# Mutating a minibinder against an N-acetyltransferase

The target is an N-acetyltransferase from Enterobacteriaceae.

Target sequence: MVDKHEEITLPIVLSCNYQSDITYPGQKQFDCGNPVIDKFVRASLKKSVRNSDCAAKALIDRQSGELIGICTFTAYSLEKQRVSGVLQGSQPSEIGVVRLVMLGVARKYQKRGFGQDLLCDFFEHVKRIHQALPIKGVYL

Starting binder: FEILLDIEVILRLLENNKGKDTLYDLAEEMVKNLKKKAKKDKDKEDDEDKEKILEQLESQAKAFKEFIDNIQ

Computed backbone of the complex, before any changes:
């Protein structure tokens, strides 16, 4: 039987799709300093993802398993009048986008660039979404 | 505030950039790419409409940079 690998010298962060059937250490005490985000992550996020009301990306402290940060996003539709001047050319009356709804990093992990790391990971995920089902962009 | 990022700008910058510099480059490229498209269609729009569009683009770029700075 092999014991766990030693990665003590690396502060490793794992990016993953949040899954509603997994228990994430620290989620029920999540505190990023925004009470709207904190309440949603603690009390509603698991159910929302399970019901397909949103999707989420998580940053996890690989050593402890603790939830570092979360962002949530949905399919969203914009009227073409709202995108004129930003998207050029002929557009359908309804514009399909991904909306970034919430992004929060737990206080004890803040000021280390993890929020920006999470946003970068979100854009890489948007690339994969676009490959599967083309969209016009990201709304936030 | 409302920010709309064009998918083609996102895709191009993900190919070419690394990490957090990609985020700030997105804001700059939003403005640059739309100015380029507006130049090609110059005969169909008057100067007042172009100025208003440029103001909206600059406002979006500023808002996005502030968002990047404020996420902790």
């Amino acid at each position: 039987m092999v014991d766990k690998h030693e990665e003590i010298t690396l502060p490793i962060v794992l990016s993953c799709n949040y899954q509603s059937d997994i228990t994430y250490p620290g989620q029920k005490q999540f505190d990023c300093g925004n009470p709207v985000i904190d309440k949603f992550v603690r009390a509603s996020l698991k159910k929302s993802v399970r019901n397909s009301d949103c999707a989420a990306k998580a940053l996890i402290d690989r050593q402890s398993g603790e939830l570092i940060g979360i962002c949530t996003f949905t399919a969203y539709s914009l009227e073409k009048q709202r995108v004129s001047g930003v998207l050029q050319g002929s557009q359908p009356s309804e514009i399909g986008v991904v909306r970034l709804v919430m992004l929060g990093v737990a206080r004890k992990y803040q000021k280390r660039g993890f929020g920006q790391d999470l946003l970068c990971d979100f854009f890489e995920h948007v690339k994969r979404i676009h490959q599967a089902l083309p969209i016009k962009g990201v709304y936030l | 505030f409302e920010i709309l990022l064009d998918i083609e700008v996102i895709l191009r910058l993900l190919e070419n950039n690394k990490g957090k510099d990609t985020l700030y480059d997105l804001a700059e490229e939003m403005v640059k790419n739309l100015k380029k498209k507006a130049k090609k269609d110059k005969d169909k729009e008057d100067d007042e409409d172009k100025e208003k569009i440029l103001e909206q683009l600059e406002s979006q770029a500023k808002a996005f940079k502030e968002f990047i700075d404020n996420i902790q």

All structures and outcomes here are computed predictions, untested by experiment.

## I71L

Binder I71, in helix 3, rests against target L103, G115, Q116 and L119. My read on I71L is that predicted affinity hardly differs. Leucine meets the same residues, suggesting that either aliphatic shape fits. The starting binder remains the working design.

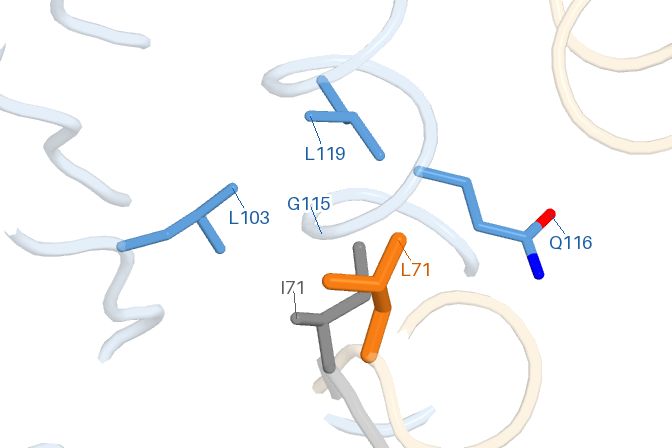
I71L, with the old side chain gray, the new one orange, and target L103, G115, Q116 and L119 blue. In every panel, a dashed line is a polar contact in that particular model; the text counts only contacts that most of the models share.

## E2R/L23M/I71D

Binder E2 forms a salt bridge with target R82 and a hydrogen bond to Y139. Binder L23 covers target Q116, L119, C120 and F123, while binder I71 lies by target L103. If the binder takes on these mutations, its engagement is predicted to be severely impaired.

R2 sits near the like-charged target R99, M23 keeps only target L119 and F123, and D71 largely disengages. Repulsion and lost hydrophobic packing are both plausible causes.

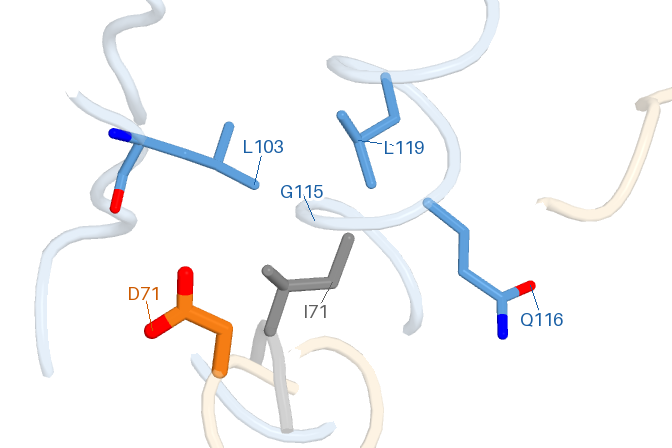
I71D beside target L103, G115, Q116 and L119.

## I7M/G19D/K37E

Binder I7, in helix 1, contacts target H130, I135 and K136. Binder G19 grazes target C120, and binder K37 meets target Q88. If these mutations were made, modelled binding would probably be compromised.

M7 additionally reaches target V126 and G137, but neither new acid finds a steady partner. Binder L4, L5 and L23 also lose some packing, so the cause cannot be assigned to one mutation.

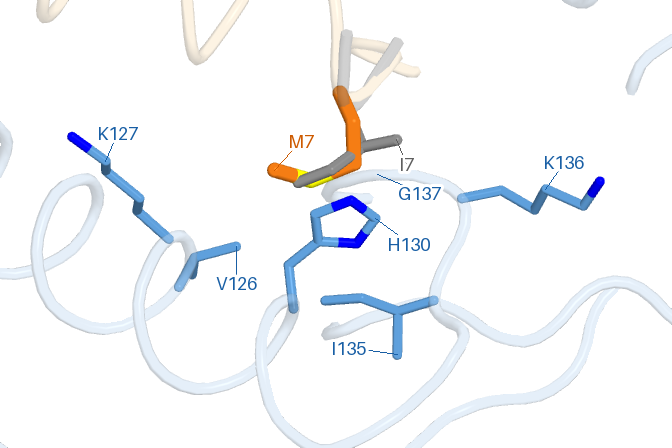
I7M among target V126, H130, I135, K136 and G137.

## L23N/E28D/K52R

Binder L23 reaches from a loop to the target helix bearing L119 and F123; binder E28 and K52 have no lasting target contacts. For the binder in complex with the target, this mutant is predicted to enhance affinity, and it becomes the working design.

N23 lets go of the target, D28 stays clear, and R52 only brushes target G85. However, binder L13 and M30 now meet target F123, and binder L26 shifts from there to target L119. This repacking may explain the gain, though no mutation is tested alone.

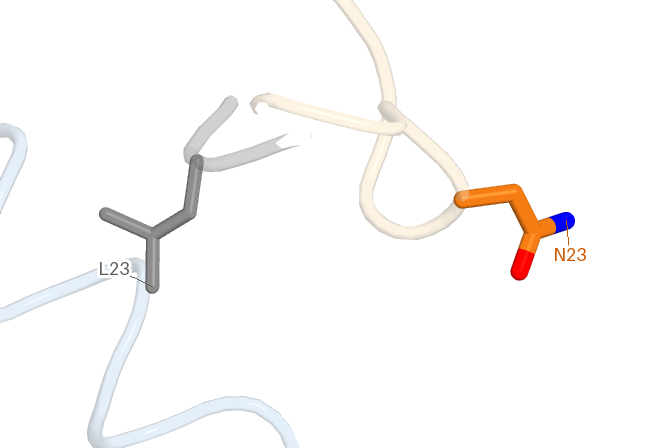
L23N, with the old binder overlaid on the new pose and no target residue near enough to draw.

## L4I/L5I

In the binder's strand, L4 nestles against target L78, V83 and V86. Binder L5 touches target F123 and shares a backbone hydrogen bond with V138. With L4I/L5I, predicted association seems to improve, and both mutations are kept.

I4 adds target Y139, while I5 retains the backbone bond but leaves F123. Beta-branched residues favor extended conformations, so the pair may steady the strand against the target's own.

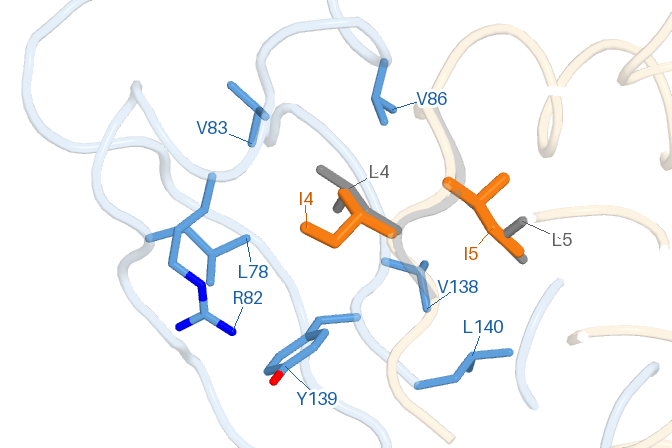
L4I/L5I near target L78, V83, V86, V138 and Y139.

## T22L

Binder T22 lies in a loop, without a stable target partner. My read on T22L is a large loss in predicted affinity.

L22 reaches target L119, C120 and F123, while binder L26 loses target Q116 and L119. The leucine may pull the loop onto the target helix and displace better packing.

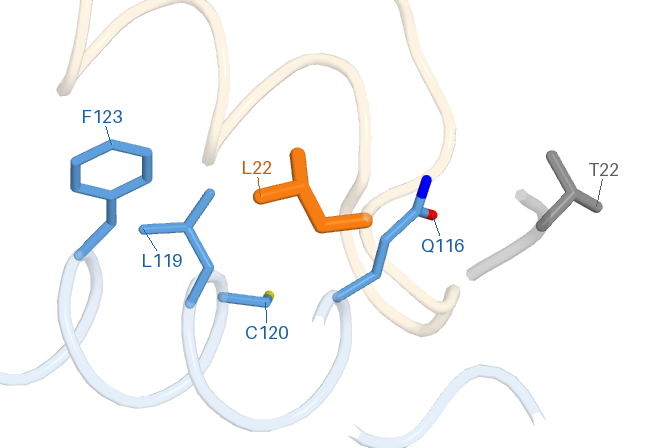
T22L by target Q116, L119, C120 and F123, with the old binder overlaid on the new pose.

## K20R

Binder K20, in the same loop, has no persistent target contact in the working design. If the binder takes on K20R, its engagement is expected to be preserved. Arginine keeps the charge and also stays free, which probably explains the tie. K20 is retained.

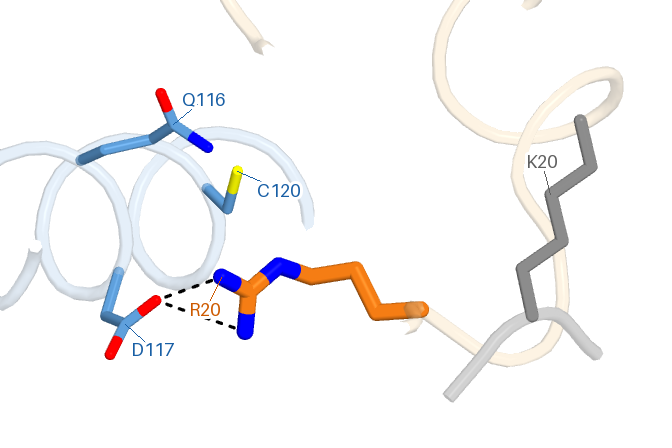
K20R with target Q116, D117 and C120.

## D6F/I7Y

Binder D6 lies against target L87, and binder I7 against target H130, I135 and K136. If D6F/I7Y were made, predicted binding would be badly compromised.

F6 still meets target L87. Y7 keeps the backbone bond to target K136, but its ring lies along V126, K127 and H130. Binder I4 and M30 lose contacts, suggesting that the added bulk disturbs the fit.

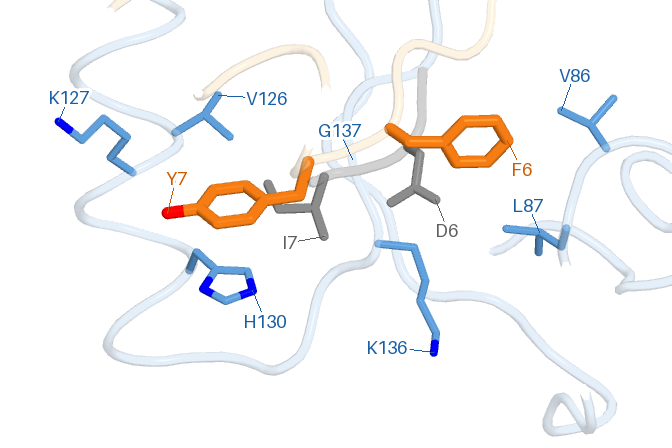
D6F/I7Y with target L87, V126, K127, H130 and K136.

## D6E/I7E/F64Y

Besides binder D6 and I7, beside target L87 and I135 respectively, this mutant alters binder F64, which contacts target L119, F123 and L140. In the modelled complex, it is a strongly affinity-reducing change.

The binder cannot be placed reliably, so its new contacts are unknown. Burying a charge at position 7 or a hydroxyl at 64 could be costly.

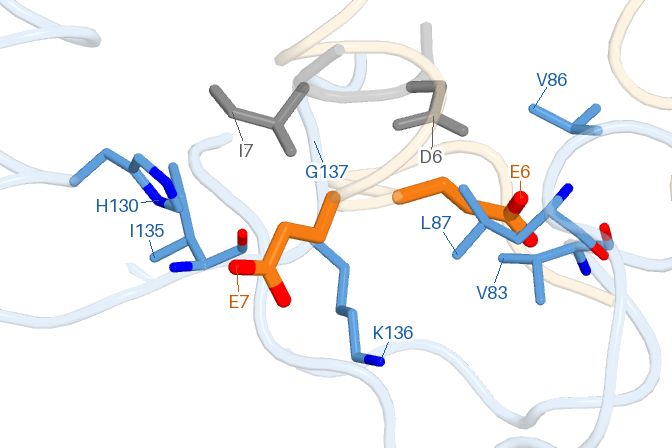
D6E/I7E overlaid on the earlier design's pose, near target L87, H130, I135 and K136.

## F64K

Here binder F64 changes alone, where helix 3 faces target L119, F123 and L140. With F64K, predicted association deteriorates sharply. No trustworthy arrangement emerges, but a charged lysine is probably a poor substitute for a ring among these nonpolar residues.

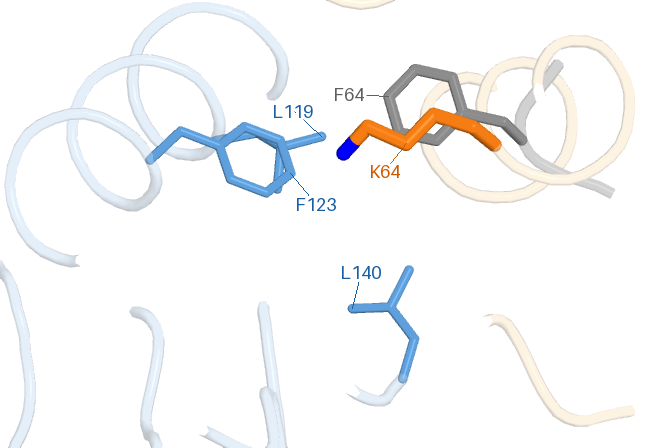
F64K with target L119, F123 and L140.

## L57M

Binder L57, also in helix 3, holds no steady contact with the target at this stage. My read on L57M is a gain in predicted affinity, and it joins the working design. Methionine has no lasting partner either, so the contacts do not explain the gain.

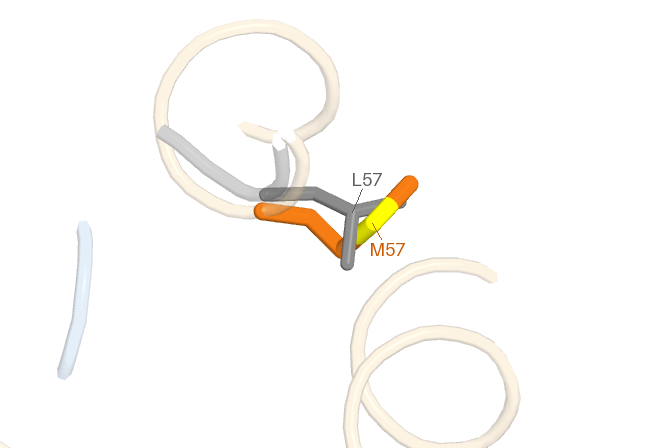
L57M, with no target residue close enough to show.

## T22I/A27R/F67H

Binder T22 skims target D117, binder A27 is off the interface, and binder F67 sits against target L100, L119 and L140. If the binder takes on all three mutations, its modelled engagement will likely be greatly impaired.

H67 makes only glancing contact, R27 finds no partner, and I22 reaches target F123 as binder L14 leaves it. Both weaker aromatic packing and an intruding loop may contribute.

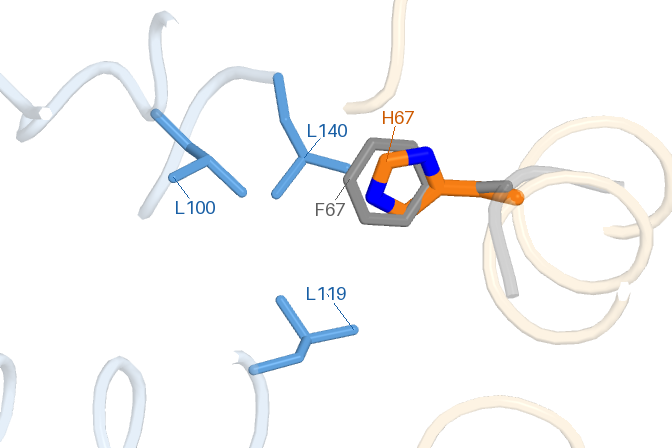
F67H beside target L100, L119 and L140.

## K37F

Binder K37, in helix 2, donates a hydrogen bond to the backbone of target V86. If K37F were made, binding would be expected to weaken.

F37 leans on target Q88, which binder D41 no longer contacts. The ring cannot replace lysine's hydrogen bond, a possible reason for the loss despite new bonds elsewhere.

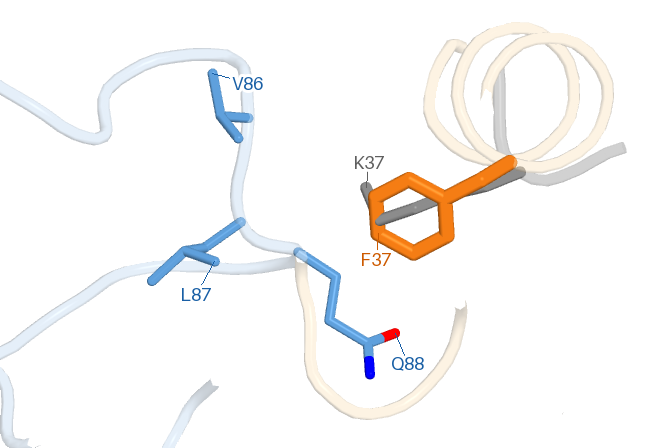
K37F with target V86, L87 and Q88.

## L26I/K37F

Binder L26 touches target L119 and C120, while binder K37 bonds to target V86. For the complex, this pair is predicted to reduce affinity greatly.

I26 adds target Q116 and F123, and F37 again meets target Q88. The loss exceeds that of K37F alone, implicating L26I in this combination. Perhaps beta branching suits helix 2 poorly.

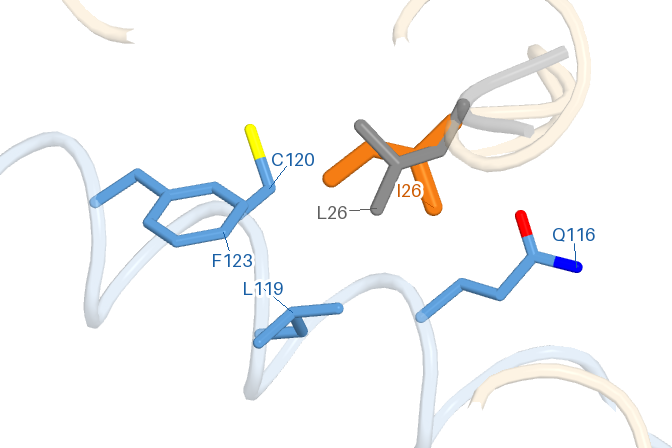
L26I among target Q116, L119, C120 and F123.

## K20R/T22L

In the binder's loop, K20 is unengaged and T22 lightly touches target D117. With K20R/T22L, computed association seems to deteriorate severely.

R20 gains a salt bridge to target D117 and a bond to the R112 backbone. Yet L22 occupies target C120 and F123, while binder L14 and L26 lose packing. As T22L also does badly alone, it is the likelier cause.

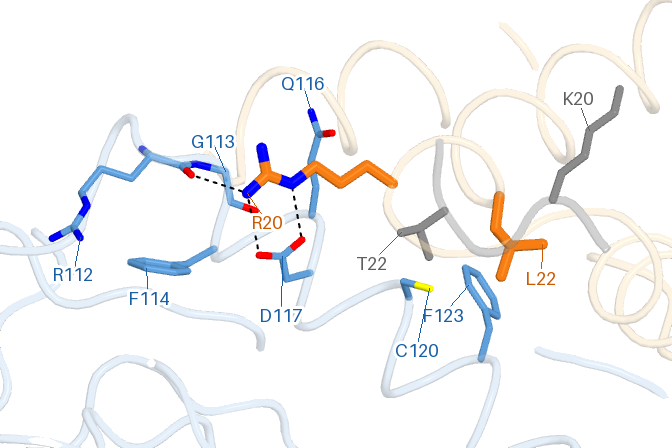
K20R/T22L near target R112, D117, C120 and F123, with the old binder overlaid on the new pose.

## K37F/K62E

Binder K37 bonds to the backbone of target V86, whereas binder K62 has no regular target partner. My read on this pair is a loss in predicted affinity. F37 settles on target Q88 and E62 stays unengaged, so this probably repeats the effect of K37F.

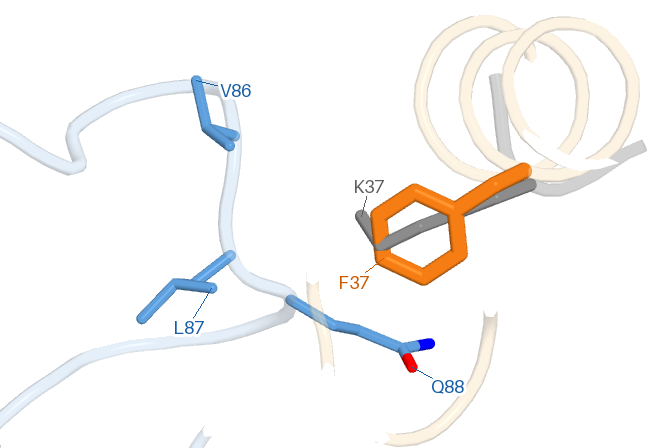
K37F beside target V86, L87 and Q88.

## T22N/M30Y/D41S

Binder T22 grazes target D117; binder M30 and D41 contact target F123 and Q88, respectively. If the binder takes on these mutations, its predicted engagement is impaired.

N22 and S41 make only faint contacts, Y30 makes no stable one, and binder F64 also loses target F123. Uncovering F123 may be the cost, although the mutations are not separated.

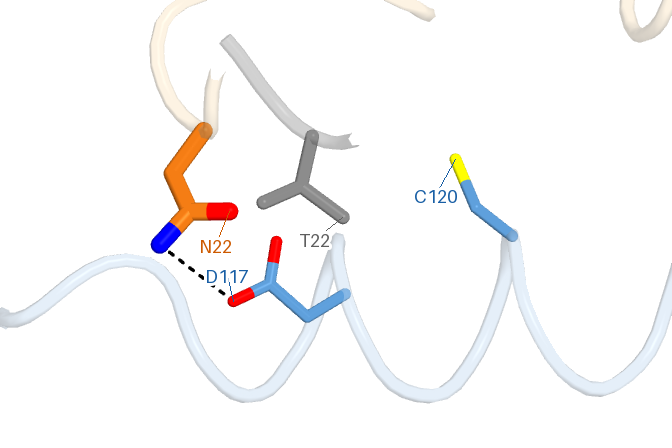
T22N near target D117 and C120.

## L14I

Binder L14, in helix 1, lies along target F123, E124 and K127. If L14I were made, predicted binding would be essentially untouched. Isoleucine keeps those partners, suggesting that either shape serves. The working design keeps L14.

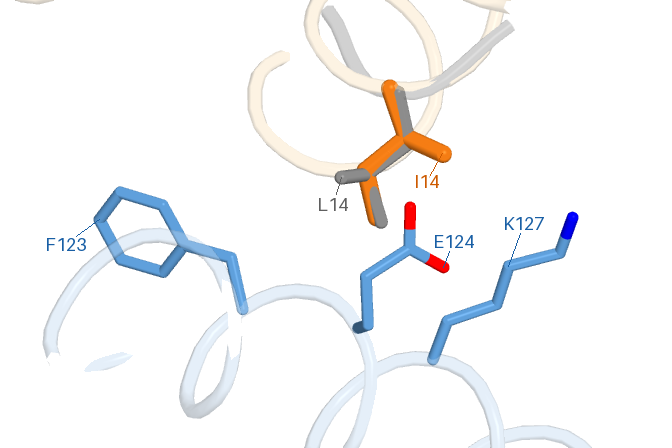
L14I against target F123, E124 and K127.

## What this target wants

The best design carries L4I/L5I/L23N/E28D/K52R/L57M and is predicted to bind far better than the start.

Final binder: FEIIIDIEVILRLLENNKGKDTNYDLADEMVKNLKKKAKKDKDKEDDEDKERILEQMESQAKAFKEFIDNIQ

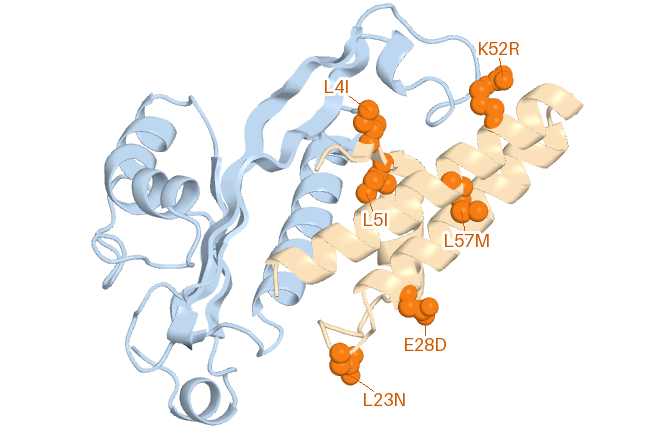
The final complex, with the target pale blue, the binder pale orange and the mutated side chains as orange spheres.

The predictions favor a binder strand whose backbone pairs with target V138 and L140, with isoleucines at binder positions 4 and 5. Flanking it, the binder keeps acidic E2 by target R82 and compact, nonpolar I7 by target H130 and I135.

They also favor hydrophobic cover around target L119, F123 and L140, supplied by binder I10, L14, L26, M30, F64, F67 and I71. Leucine and isoleucine both serve at 14 and 71. Lysine is preferred at binder position 37, where it reaches the target backbone, and methionine at 57 for reasons the contacts leave open.

The predictions argue against charge at binder position 64 and, less conclusively because those mutations come in groups, against charge at 7 or 71, aromatic bulk at 6 and 7, and histidine at 67. They favor keeping binder positions 22 and 23 polar: a large hydrophobic residue at 22 gains contacts of its own but appears to cost its neighbors theirs.